# Minibinder design against a ribosomal-protein-alanine N-acetyltransferase

The target was ribosomal-protein-alanine N-acetyltransferase from Chitinophagaceae.

Target sequence: MFPELFTQRLVLQEILRADQPFIFEGLSHPDVIPFYGVSYNSLEATSVQMEWYTQMMEKGTGISWKIVDKASAKPMGVISVYHYKIEHNRAELGFWLLPAYWKRGFMKEAMQAVIDYWQHEKGIHRLEAFVEAGNNSSMQSLERMCFTHEGTMQDCEVKNGRYISLHIYSLLTPDELNS

Starting binder: MSLEAELREAVERRDREEILEAFKRMYAEGENPGDIVFEFLREYREKGAEDKVELLLEVFNEFLDEYYFAR

Computed backbone of the complex, before any changes:
Amino acid sequence: MFPELFTQRLVLQEILRADQPFIFEGLSHPDVIPFYGVSYNSLEATSVQMEWYTQMMEKGTGISWKIVDKASAKPMGVISVYHYKIEHNRAELGFWLLPAYWKRGFMKEAMQAVIDYWQHEKGIHRLEAFVEAGNNSSMQSLERMCFTHEGTMQDCEVKNGRYISLHIYSLLTPDELNS
Amino acid sequence: MSLEAELREAVERRDREEILEAFKRMYAEGENPGDIVFEFLREYREKGAEDKVELLLEVFNEFLDEYYFAR
Repeated sequence: MFPELFTQRLVLQEILRADQPFIFEGLSHPDVIPFYGVSYNSLEATSVQMEWYTQMMEKGTGISWKIVDKASAKPMGVISVYHYKIEHNRAELGFWLLPAYWKRGFMKEAMQAVIDYWQHEKGIHRLEAFVEAGNNSSMQSLERMCFTHEGTMQDCEVKNGRYISLHIYSLLTPDELNS
Repeated sequence: MSLEAELREAVERRDREEILEAFKRMYAEGENPGDIVFEFLREYREKGAEDKVELLLEVFNEFLDEYYFAR
């Protein structure tokens, strides 16, 4: 059964095939995609992204949630824990919101619920995130959730013909939760 | 040869490593691998090449695992 999560203002729900137009809106949005590794130019092409969400759950390699406002029932973004390495008890965290919902504490609220779930129910030890240098919004979100900046891989990738650097962030589960 | 042509040859040879490398190079050069993959899938489905459809999706999912989130 999909692990839906609930907060004061949010429901974190399974991404379903019917959500394809919403996923296309996010992964084609000019303010979202500059720091995103994948984007789509058409609704139809977004179907390949929808397959990835299905396979993630089937293979046990991660969980992706759509972030939904309880009051309006409107989806606002996505938060994922993926690249789950069960033998090392670690995974990666990634997220985005549509720009209309930025700066309202929604991502902090969603991240807290997802972190609590992975720490208490999945027993994760390390959650990590890789953030392109210059993505100040993502850096601030992680720092507010007490992620540690472990370092920066300088010029570690080529993207759009330019070198980019990636900041490494991590959150470790406190020992008192590891029973 | 274009990256699209390299991808096609890699799929025809069923070379998983070369398929993944083509996606990574598309990313590096600013091409949109998701849209390209969709067009290839449509073509292979029309030809009834379901084994190539499956291969292409498997390798693209591997690419998404590495590049899914904004960096």

All structures and binding outcomes described here were computed, not measured.

## The helical face and its neighbors

Trial 1 combined N32L, in a binder loop, with D35S in helix 3. N32 had hydrogen-bonded to the backbone of target S39, while D35 had packed against target Y40 and N41 and hydrogen-bonded to the backbone and side chain of N41. The pair was predicted to give a poorer binder than the start. L32 traded its hydrogen bond for contact with N41, and S35 kept its bonds but lost its packing. Either loss could have been responsible.

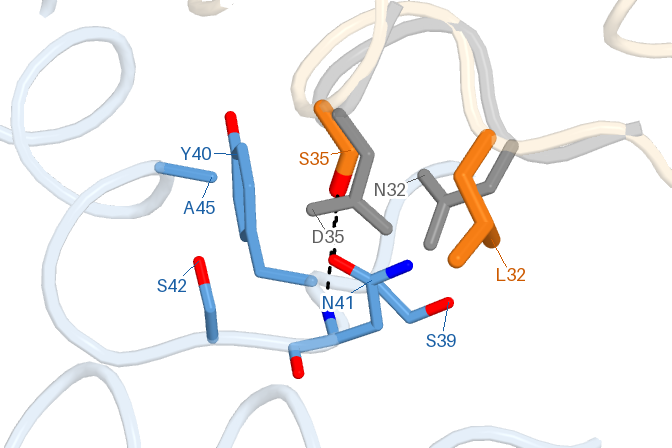
Binder mutations N32L and D35S by target S39, Y40 and N41, with old side chains gray, new ones orange and target residues blue. In every panel, a dashed line is a polar contact in that particular model; the text goes by what most predictions agree on, which may be fewer bonds.

Trial 2 made F60W in helix 4, where the phenylalanine had rested on target V48. In the model, this probably made no difference to binding. W60 still lay against V48, suggesting that the larger ring found little extra to grip, and the mutation was not kept.

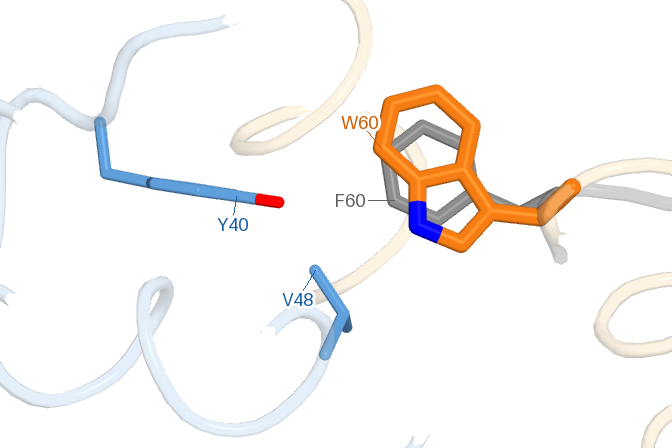
Binder F60W beside target Y40 and V48.

Trial 3 reversed a charge in helix 4 with E66R, at a position without stable target contact. The model suggested lower affinity than before. R66 did not engage the target either, and although binder D35 gained contact with target A45, the contacts did not explain the decline.

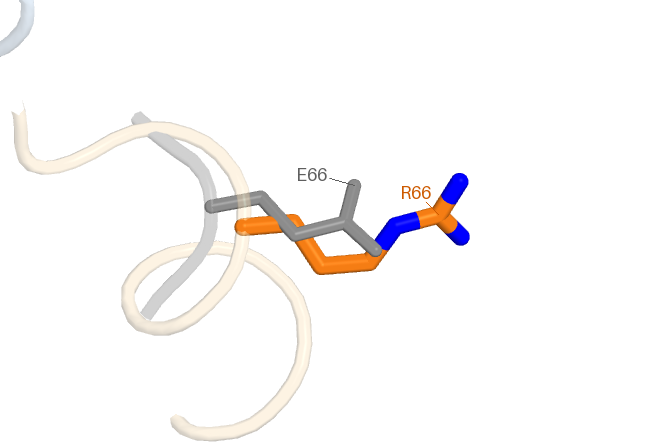
Binder E66R, with no target residue near enough to draw.

Trial 4 paired M26L in helix 2 with D35S. M26 had no lasting target contact, whereas D35 had engaged target Y40 and N41. The computed result was likely a weaker binder than the start. L26 also found no partner, and S35 again kept the hydrogen bonds without the packing. That loss was a plausible cause, though an effect of M26L could not be excluded.

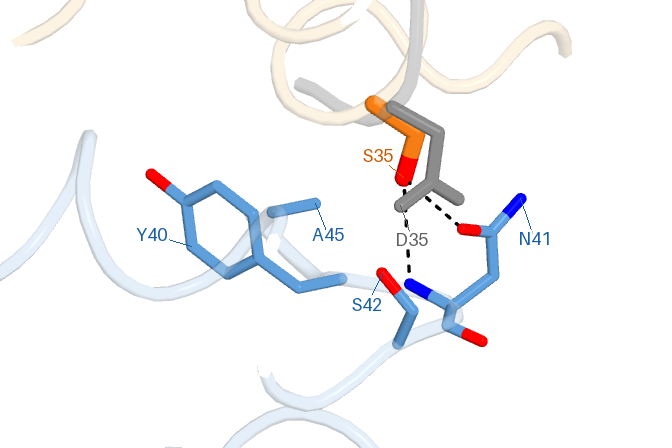
Binder D35S among target Y40, N41, S42 and A45.

Trial 5 introduced F38A in helix 3, removing a ring that had lain across target E44, A45 and V48. The mutation was expected to impair binding. A38 reached only A45, so the ring's value probably lay in covering this stretch of target helix.

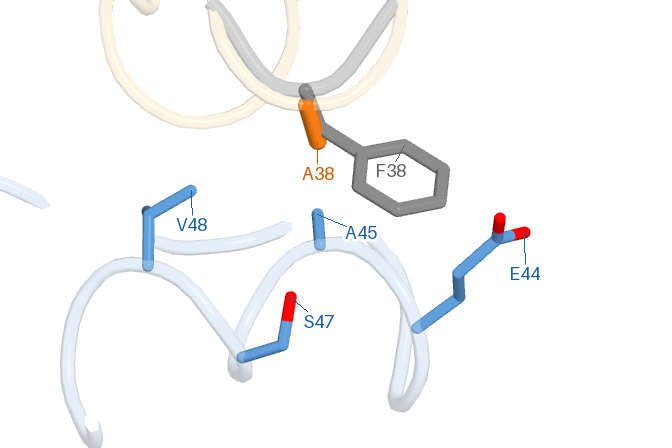
Binder F38A facing target E44, A45, S47 and V48.

## The C-terminal tail and the loop contacts

Trial 6 combined Y27W in helix 2 with Y68S in the tail. Y27 had touched target G37 and K159 and hydrogen-bonded to E157, while Y68 had sat against target Y36, W52 and Y82. Predicted affinity stayed about where it was, and neither mutation was retained. W27 hydrogen-bonded to the G37 backbone and leaned on target V158 and K159, while S68 kept only W52. Both changes may have been tolerated, or a gain at one may have offset a loss at the other.

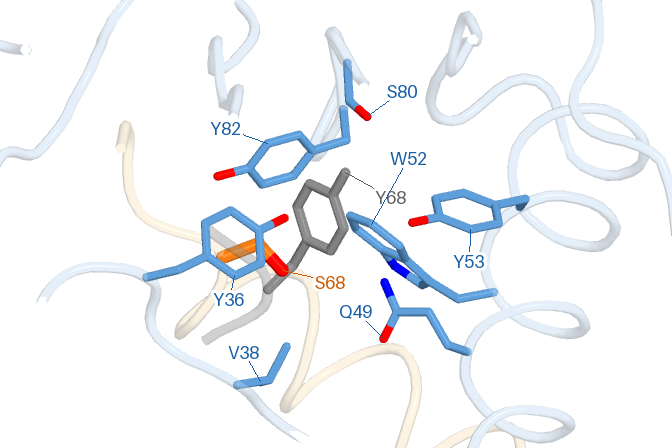
Binder Y68S near target Y36, W52, Y53 and Y82.

Trial 7 made A70S in the tail, where the alanine had only grazed target F35, Y36 and F130. The modelled binder was likely on par with the start, which remained the best design so far. S70 brushed target Y82 and F130, and binder F69 gained a backbone hydrogen bond to Y82. Such a lightly engaged position apparently accepted either small side chain.

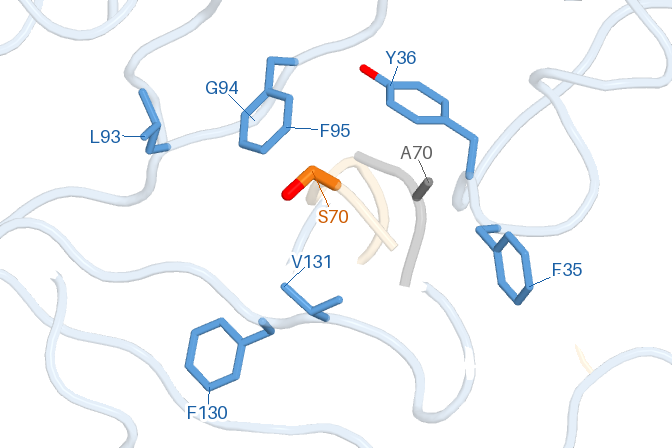
Binder A70S with target F35, Y36, G94, F95 and F130.

Trial 8 joined N32L to G34A in helix 3. N32 had bonded to the backbone of target S39, and G34 had made only glancing contact with target Y40 and V48. Together they probably impaired binding, according to the prediction. L32 packed against target S39 and N41 and A34 against Y40, but binder D35 lost its Y40 contact and its bond to the N41 backbone. The added nonpolar contact seemingly did not repay the lost hydrogen bonds.

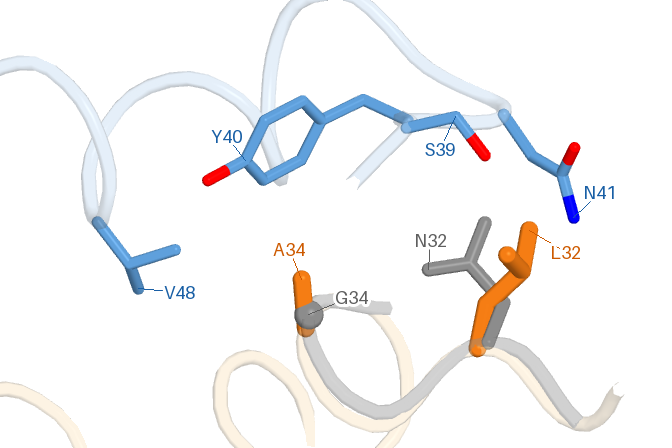
Binder N32L and G34A beside target S39, Y40, N41 and V48.

Trial 9 combined D35P with R71I at the binder's C-terminus. D35 had held target Y40 and N41. R71 had formed a salt bridge with target E157, a backbone hydrogen bond with F35 and a contact with L166. The model suggested far lower affinity. P35 touched N41 without hydrogen bonding, as suits a residue with no backbone NH or polar side chain. I71 lost the arginine's partners and lay against target Y36 and F95. Removing polar interactions at both sites was the likely cause, but their shares could not be separated.

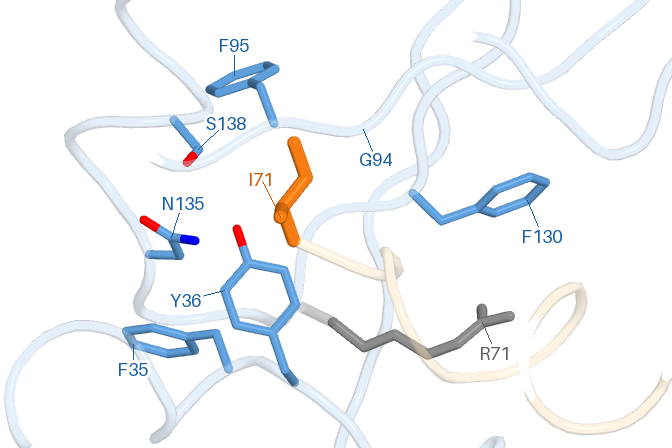
Binder R71I near target F35, Y36, F95 and F130.

## Helix 3 and the tail

Trial 10 made F40V in helix 3, where the phenylalanine had no persistent contact with the target. This was predicted to be a better binder than the start and became the best design so far. V40 had no steady partner either, but binder Y27 gained a backbone hydrogen bond with target N160, and binder D65 came against target H83. The smaller side chain may have let the binder's helices settle differently.

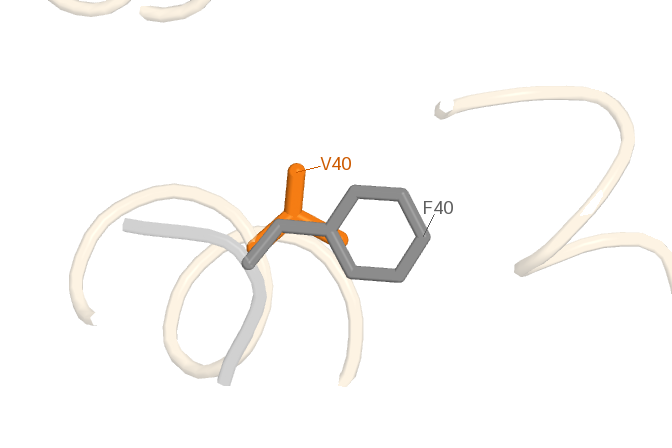
Binder F40V, with no target residue within drawing distance.

Trial 11 added V37A and A70S to that design. Binder V37 had packed against target V48, and A70 by now rested on target G94 and F95. The pair probably improved binding in the model, and both were carried forward with F40V. A37 no longer made stable target contact, and S70 only skimmed target F130, V131 and L166, so direct contacts did not account for the gain. The earlier neutral result for A70S hinted at V37A, but it came from a different background.

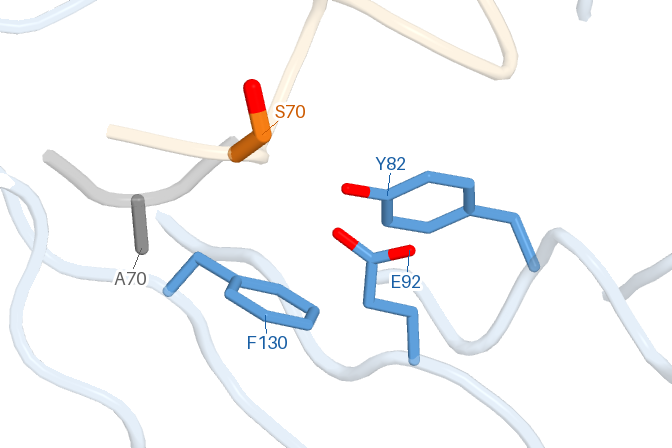
Binder A70S near target Y82, E92 and F130, with the old binder overlaid on the new pose.

## Around target N41 and W52

Trial 12 paired D35S with L64I in helix 4. In the best design so far, D35 packed against and hydrogen-bonded to target N41, and L64 spanned target V38 and W52. Computed affinity came out lower than before. S35 kept only the hydrogen bonds, and I64 kept only W52. Isoleucine branches nearer the backbone, which may have cost it the reach to V38, though either mutation could have caused the drop.

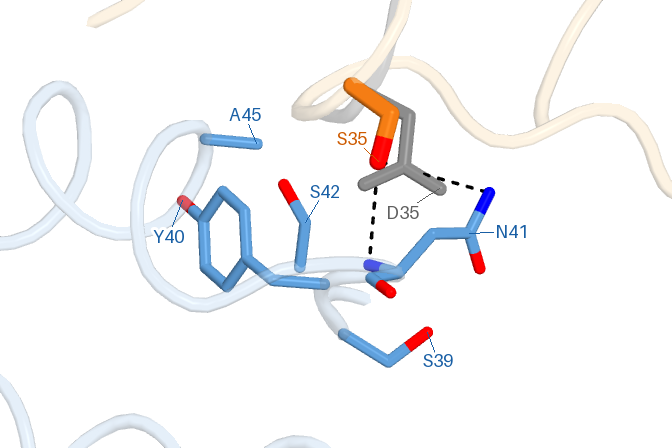
Binder D35S alongside target S39, Y40, N41 and S42.

Trial 13 combined G30M, in a binder loop, with L64F. G30 had scarcely reached target N160, and L64 had lain on target V38 and W52. The prediction was for a far poorer binder than the best design so far. Yet M30 packed against N160, and F64 added target Q49 to the leucine's partners. The contacts offered no explanation, although crowding by the ring or loss of glycine's backbone freedom was possible.

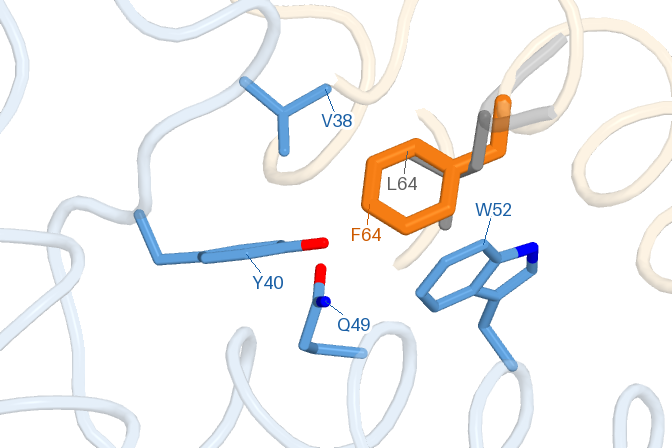
Binder L64F among target V38, Y40, Q49 and W52.

Trial 14 put D35S together with F69W in the tail. D35 had engaged target N41, and F69 had rested on target Y82 and G94. The combination was predicted to weaken binding. S35 again lost its packing, while W69 kept Y82 and exchanged G94 for target Y36 and W52. With D35S present, the effect of the larger ring remained uncertain.

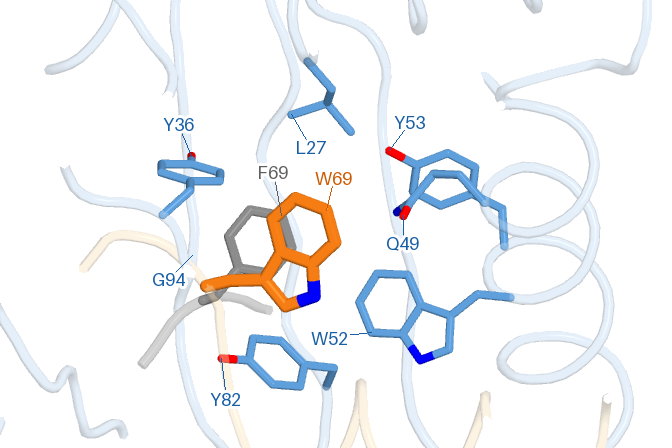
Binder F69W with target Y36, W52, Y82 and G94.

Trial 15 made D35S alone, replacing the aspartate that had packed against target N41 and bonded to its backbone and side chain. The model suggested lower affinity than for the best design so far. S35 retained only the backbone bond. Serine had lost the packing in every trial that included it, so it was probably too short to stand in for aspartate, and the missing charge may also have mattered.

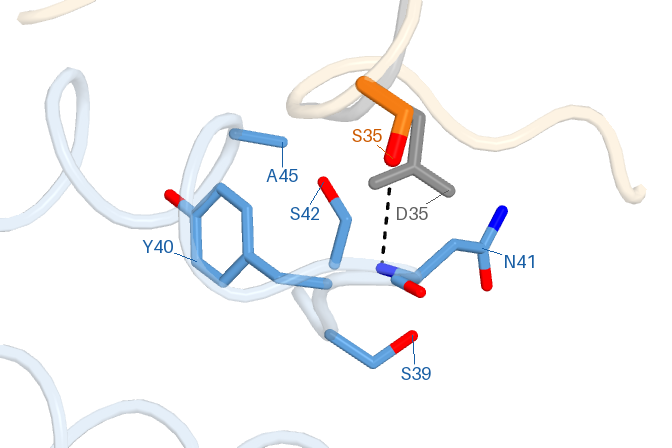
Binder D35S next to target Y40, N41, S42 and A45.

## The whole interface

The best design overall came from trial 11. It carried V37A, F40V and A70S, had a confidently modelled interface and was predicted to bind far better than the start.

Final binder: MSLEAELREAVERRDREEILEAFKRMYAEGENPGDIAFEVLREYREKGAEDKVELLLEVFNEFLDEYYFSR

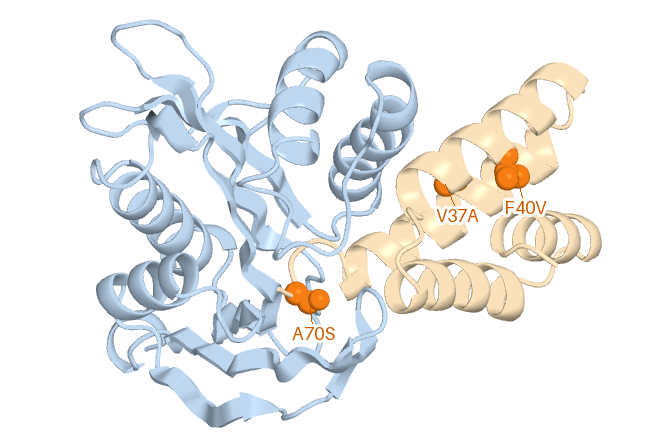
The final complex, with the target pale blue, the binder pale orange and side chains that differ from the start as orange spheres.

The predictions favored hydrogen-bonding side chains opposite the target's S39–N41 loop: aspartate at binder position 35 and, less certainly, asparagine at 32. Against the neighboring target helix they favored hydrophobic cover. Binder F38 spanned target E44, A45 and V48, an aromatic residue at 60 met V48, and leucine at 64 bridged target V38 and W52. Binder N61, D65 and Y68 also surrounded W52, and F69 lay on target Y82 and G94. Binder Y27 and A28 held the target's E157–G161 segment, partly through backbone hydrogen bonds.

Smaller residues were favored at binder position 40 and, together with S70, at 37, although neither made steady target contact. The predictions argued against D35S, F38A and E66R individually, and most strongly against the pairs D35P with R71I and G30M with L64F. They favored preserving the polar loop contacts and hydrophobic cover over adding bulk to reach more of the target.